User: The target is a phage tail assembly chaperone from the Pseudomonas syringae group.

Target sequence: MKTQKGHWYAHIQTARVVWIFTQADLPEFNENDIEVIDVTSLAPRPQVGWVVIDGVLEPPPDQSVVELAAVERVWRDGQLTATQWLTGRHRDEIDLGDVLTLTADQYVELLTFRKALRDWPQGAQFPYATHRPSPPDWMAAQAL

Starting nanobody, numbered sequentially along the chain: EVQLVESGGGLVQAGGSLRLSCVASGITIGNNVMAWYRQPPGNERDWVATIPRTLLYYADSVKGRFTVSRDNAKNTLYLQMNSLEPEDTATYYCWDKLYDIWGQGTLVTVSS

In silico complex, binder last:
């Protein structure tokens, strides 16, 4: 494929712009080897580091937001791990016909909290820690 | 004075290899966009390869056979040409985009 005079092109690798070039830089390319987008008509003109999201070129996310997101995923995973034994005990007690340690309402609250944890990364307030899902009030009393 | 000087051309049998050098003087090639072109006898100058900072781009006719590299300590651009074919016979030129300068060329002849 031959490049055109007066046009601007973006080379895309792994959904990111890795080079912005003109005909003088690269007279031709093979579209089976590299992904190229004609960016001549785009305003503002894309830059190296921009990302492709749903077929649209956008500036990269703020790096501090990316770092916060990583911290929040680690926290969320830790909460899921730390509360898993509560769901396991409740299911065992039901299956054995034992006296249940959690009330039915408490068990629903537990499952609701764990669902909010799983959904945390899709929330509009993610990754800001002040908006983390809150555990039920009774959960602090569940030592051992 | 700003110059690019190509060398390493010569006569080679089909299937052979050559390494071309493009030595810059009066400038530092650093991270400049640079390219190799070639001109077959009696034909127009054709693009061979371009090296921006870290990426490499090749014409389809040389892909997998030719490799561009850069040695900043020697201020030199290289073209390694493998599996040469008679159709590769041409005068090879290097080009520096920042200064818009060309070398004098080095002749490569590939015999069958």
């Amino acid at each position: 494929m031959k490049t055109q005079k007066g046009h601007w092109y973006a080379h895309i690798q792994t959904a990111r712009v890795v080079w912005i070039f003109t005909q003088a830089d690269l007279p031709e390319f093979n579209e089976n080897d590299i992904e190229v987008i004609d960016v001549t008509s785009l305003a503002p003109r894309p830059q190296v580091g921009w990302v492709v999201i749903d077929g649209v070129l956008e500036p990269p996310p703020d790096q501090s937001v990316v770092e916060l997101a990583a911290v929040e995923r680690v926290w969320r995973d830790g909460q899921l791990t730390a509360t898993q034994w509560l769901t396991g005990r409740h299911r065992d007690e039901i299956d054995l016909g034992d006296v249940l340690t959690l009330t039915a309402d408490q068990y629903v609250e537990l499952l609701t909290f764990r669902k909010a944890l799983r959904d945390w990364p899709q929330g509009a307030q993610f990754p800001y820690a002040t908006h983390r899902p809150s555990p039920p009030d009774w959960m602090a009393a569940q030592a051992l | 004075e700003v110059q690019l000087v190509e060398s390493g051309g010569g006569l080679v049998q089909a299937g052979g290899s050559l390494r071309l050098s493009c030595v810059a003087s009066g400038i530092t090639i650093g991270n400049n966009v640079m390219a190799w072109y070639r001109q077959p006898p009696g034909n127009e100058r054709d693009w061979v390869a371009t090296i921006p900072r870290t990426l490499l781009y090749y014409a389809d006719s040389v892909k997998g056979r030719f490799t561009v590299s850069r040695d900043n300590a020697k201020n030199t651009l290289y073209l390694q040409m493998n599996s040469l074919e008679p159709e590769d016979t041409a005068t090879y030129y290097c080009w520096d985009k920042l200064y818009d300068i060309w070398g004098q060329g080095t002749l490569v002849t590939v015999s069958s």

The structures and effects discussed here are all computed predictions, and real binding may differ.

What does Y57P/K97R do to the starting nanobody?

Model: It is predicted to be very harmful. In the parent, Y57 in CDR2 hydrogen bonds to target H11 and rests against H11, W19, L26 and I34, while K97 in CDR3 forms a salt bridge with target D25. The variant has no reliable placement on the target. Arginine keeps the positive charge, whereas proline lacks both ring aromaticity and a hydroxyl, so Y57P is the likelier cause, though this pair cannot separate them.

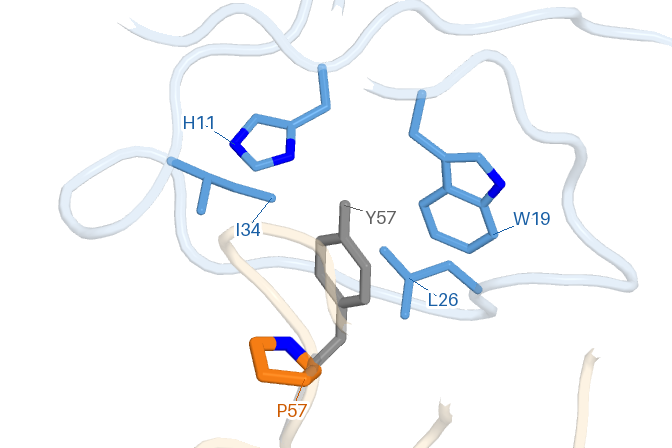
Y57P overlaid on the parent's pose near target H11, W19, L26 and I34, with the old side chain gray, the new one orange and target residues blue. Dashes in these pictures mark polar contacts in a single prediction; a bond that most other predictions lack is treated as absent in the text.

User: What about P52L/Y57M?

Model: This variant is predicted to bind far worse. The parent's P52, in CDR2, lies against target W19, which Y57 also touches. Leucine adds bulk there, and methionine, although hydrophobic, offers neither tyrosine's flat face nor its hydroxyl. No convincing complex emerges, and either replacement could be responsible.

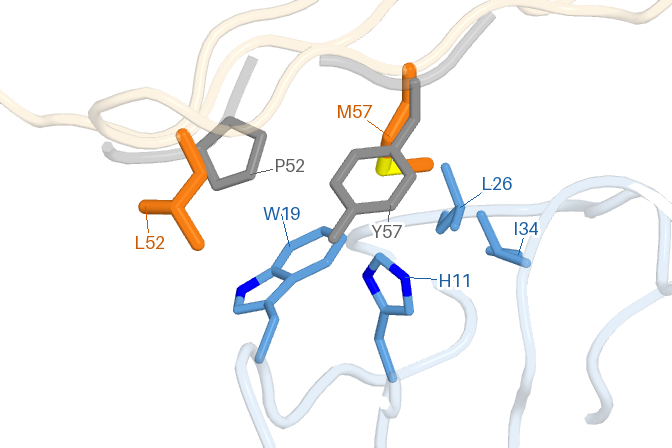
P52L/Y57M overlaid on the parent's pose, with target H11, W19, L26 and I34.

User: How does Y99E fare?

Model: It is predicted to be harmless, but no real gain. Neither tyrosine nor glutamate at this CDR3 position makes a lasting contact with the target, which may explain the tolerance. The nanobody does shift its position, and the starting design remains the parent.

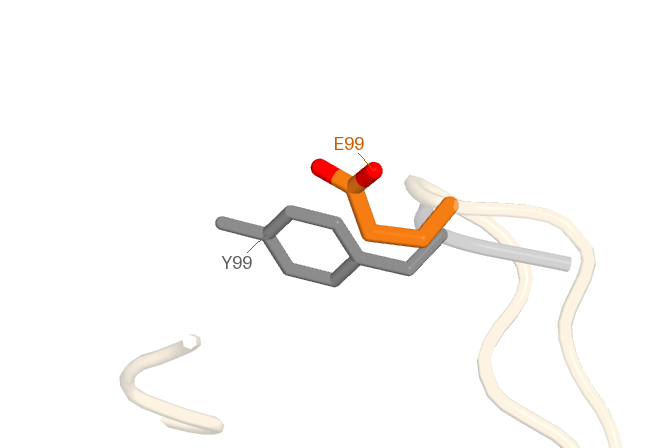
Y99E, with no target residue near enough to be drawn.

User: And T50P/Y57G?

Model: Much worse binding is predicted. In the parent, T50 in CDR2 hydrogen bonds to the backbone of target D25. Proline has no hydroxyl for that bond, and glycine removes the whole side chain at 57. The variant finds no dependable binding position, and the two effects cannot be told apart.

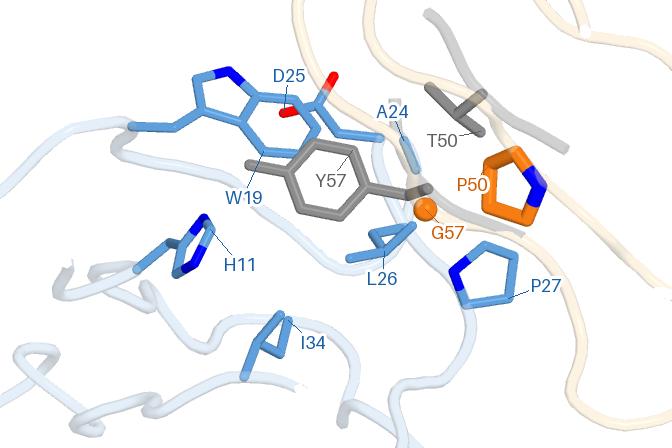
T50P/Y57G overlaid on the parent's pose, with target residues including H11, W19, D25 and L26.

User: What happens with Y57K?

Model: On its own, this replacement is predicted to be very harmful, leaving no credible complex. Lysine brings a flexible, charged side chain to where the tyrosine ring meets target W19, L26 and I34. That largely nonpolar patch probably compensates poorly for burying a charge.

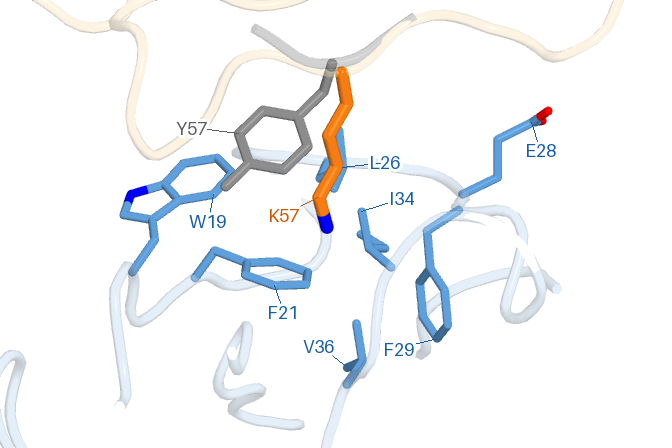
Y57K overlaid on the parent's pose, with target residues including W19, L26 and I34.

User: What is the effect of V33Y?

Model: The variant is predicted to bind much worse. The parent's V33, in CDR1, only grazes target D25, yet with tyrosine there the nanobody has no reliable placement. A light contact need not mean spare room, and the large ring may simply not fit.

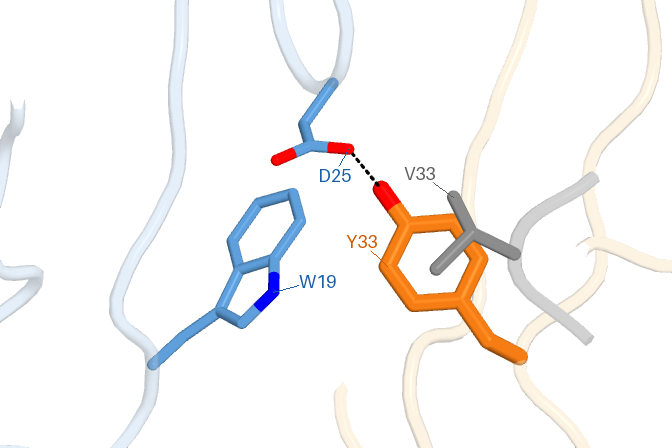
V33Y with target W19 and D25.

User: How about P52A?

Model: It is predicted to be very helpful, and this variant becomes the parent. Alanine touches target W19 as proline does, and the nanobody's V33 and L55 now also press against that tryptophan. T50 loses its hydrogen bond to the backbone of target D25. A smaller residue, free of proline's backbone constraint, plausibly lets the loops settle around W19, with the added packing outweighing the lost bond.

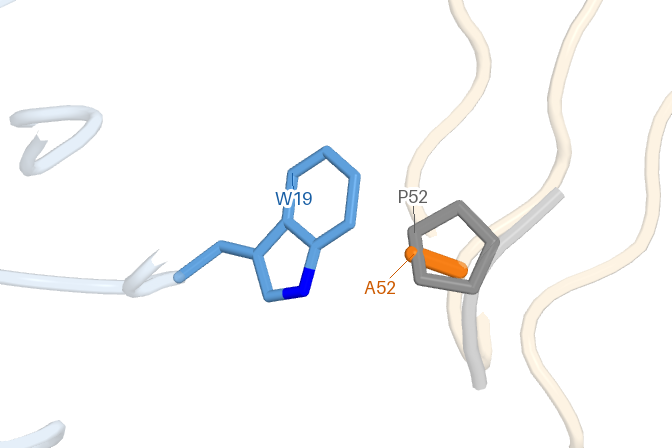
P52A beside target W19.

User: What does T50F/A52L do to that parent?

Model: The pair is predicted to be very harmful. T50 now only brushes target W19, D25 and L26, while A52 sits against W19. With both enlarged, no convincing complex forms. Crowding near the tryptophan is a reasonable explanation, though the share of each replacement is unclear.

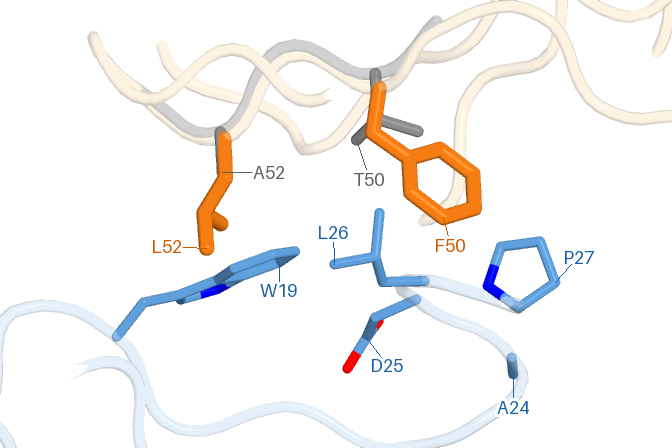
T50F/A52L overlaid on the parent's pose, with target W19, A24, D25, L26 and P27.

User: And K97R by itself?

Model: This variant is predicted to bind better, and K97R is carried forward with P52A. Lysine both leans on target D25 and forms a salt bridge with it; arginine keeps the salt bridge without that packing. Its broad guanidinium group may pair more favorably with the carboxylate, although the contacts alone do not establish why it gains. The result also points to Y57P as the problem in Y57P/K97R.

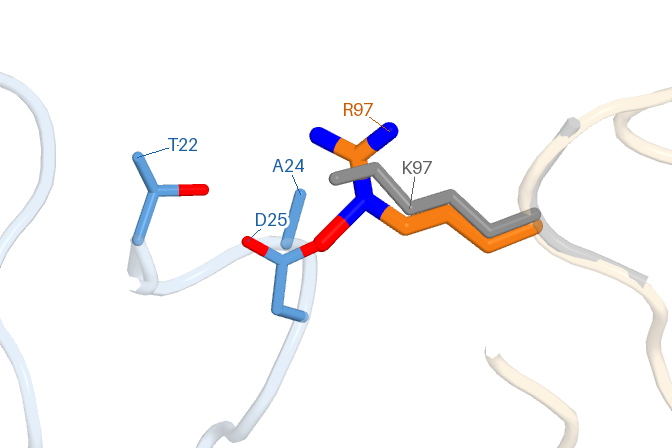
K97R with target T22, A24 and D25.

User: What comes of R53N/L98E?

Model: Together they are predicted to be helpful, and both join the parent. R53 in CDR2 makes only a glancing contact with target V18, and asparagine makes no persistent one. Position 98 in CDR3 has no stable target contact as either leucine or glutamate. These contacts do not explain the gain, and neither replacement can be credited alone.

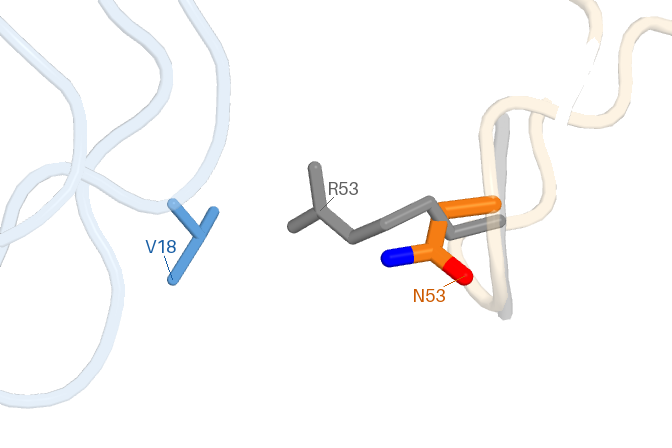
R53N near target V18.

User: What about A52L alone?

Model: Worse binding is predicted. Leucine still touches target W19, but the nanobody's L55 loses its contact with that residue. Since alanine also does better than proline here, the likely lesson is that a small side chain at 52 leaves room for its neighbors to reach the tryptophan.

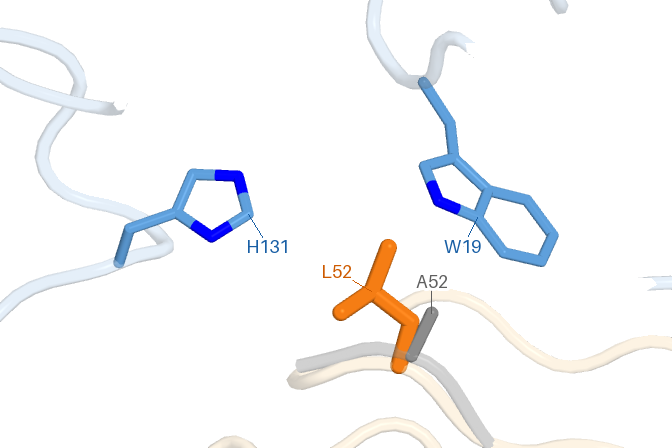
A52L with target W19 and H131, the parent overlaid on the variant's pose.

User: How does R97L turn out?

Model: It is predicted to be very harmful. In the current parent, R97 forms a salt bridge with target D25, lies against target A24 and hydrogen bonds to the A24 backbone. Leucine's side chain can make neither polar interaction, which probably explains why the variant has no dependable binding position.

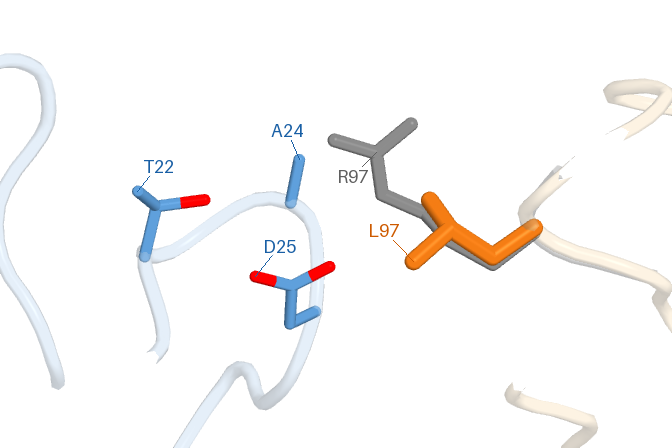
R97L overlaid on the parent's pose, with target T22, A24 and D25.

User: And R97K?

Model: The return to lysine is predicted to bind worse. It keeps the salt bridge and packs against target D25, but the contacts with target A24 disappear, as does the packing of the nanobody's T50 against target L26. Across leucine, lysine and arginine, positive charge appears to matter most, with arginine's extra reach and hydrogen bond donors adding a further benefit.

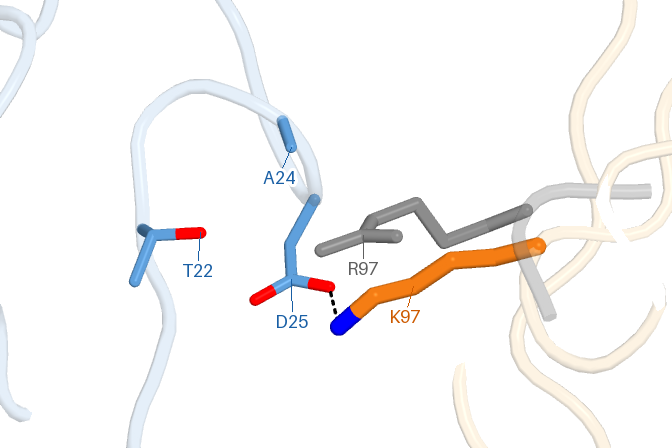
R97K with target T22, A24 and D25.

User: What does Y57F do?

Model: It is predicted to be very harmful, even though only a hydroxyl is removed. The nanobody adopts a different pose, in which F57 touches target W19 but has neither the hydrogen bond to H11 nor the packing against H11, L26 and I34. An aromatic ring alone seems insufficient, and the hydroxyl probably holds the ring in place across this patch.

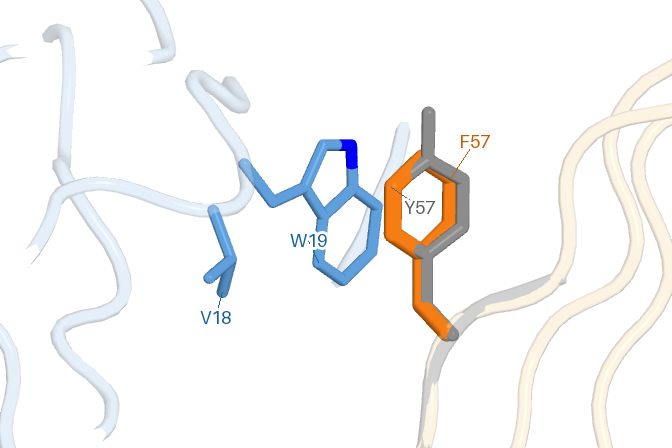
Y57F with target V18 and W19, the parent overlaid on the variant's pose.

User: What about T50S/L55D?

Model: This variant is predicted to bind far worse, with no credible complex. In the parent, T50 rests on target L26, and L55 in CDR2 covers target V18 and W19. Serine gives up a methyl group, while aspartate puts a charge against a hydrophobic surface. L55D is the more drastic change chemically, but its effect is not isolated.

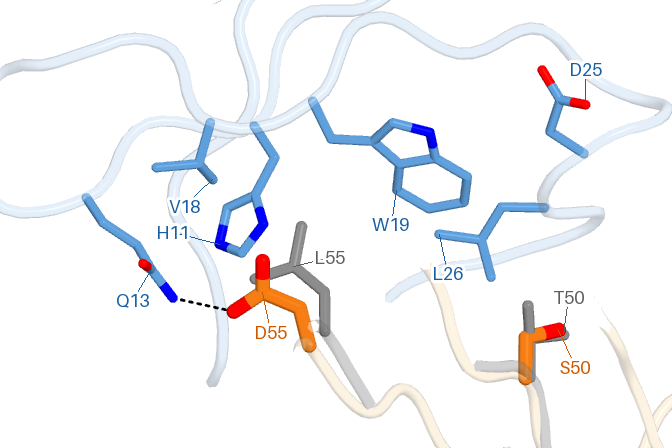
T50S/L55D with target residues including V18, W19 and L26.

User: Which design comes out best overall?

Model: The one carrying P52A/R53N/K97R/L98E. It is predicted to bind far better than the starting nanobody, and its interface is modelled with confidence.

Final sequence: EVQLVESGGGLVQAGGSLRLSCVASGITIGNNVMAWYRQPPGNERDWVATIANTLLYYADSVKGRFTVSRDNAKNTLYLQMNSLEPEDTATYYCWDREYDIWGQGTLVTVSS

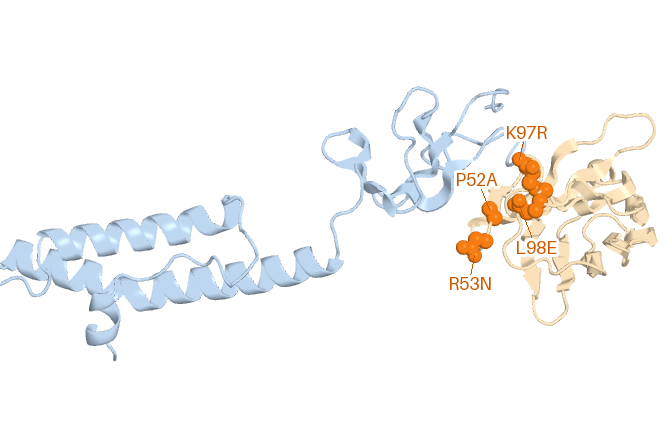
The whole final complex, with the target pale blue, the nanobody pale orange and the side chains that differ from the start as orange spheres.

User: What does this target want from a binder?

Model: The predictions favor close hydrophobic packing around target W19, held in place by polar contacts. The nanobody's Y57 is central, with a ring that meets target H11, W19, L26 and I34 and a hydroxyl that bonds to H11. Small alanine at 52 appears to let V33 and L55 gather around W19, while T50 rests on target L26. At 97, arginine is preferred to lysine, pairing with target D25 and reaching the A24 backbone.

The framework contributes too: W47 lies against target L26, P27 and E28, D60 hydrogen bonds to target N30, and K63 forms a salt bridge with target D33. These positions are never varied, so their preferences remain unknown. Positions 53, 98 and 99 accept the polar replacements tried.

The predictions argue against replacing Y57, even with phenylalanine, against tyrosine at 33 or leucine at 52, and against losing the positive charge at 97. They also favor keeping T50 and a hydrophobic residue at 55, though that evidence comes only from paired replacements.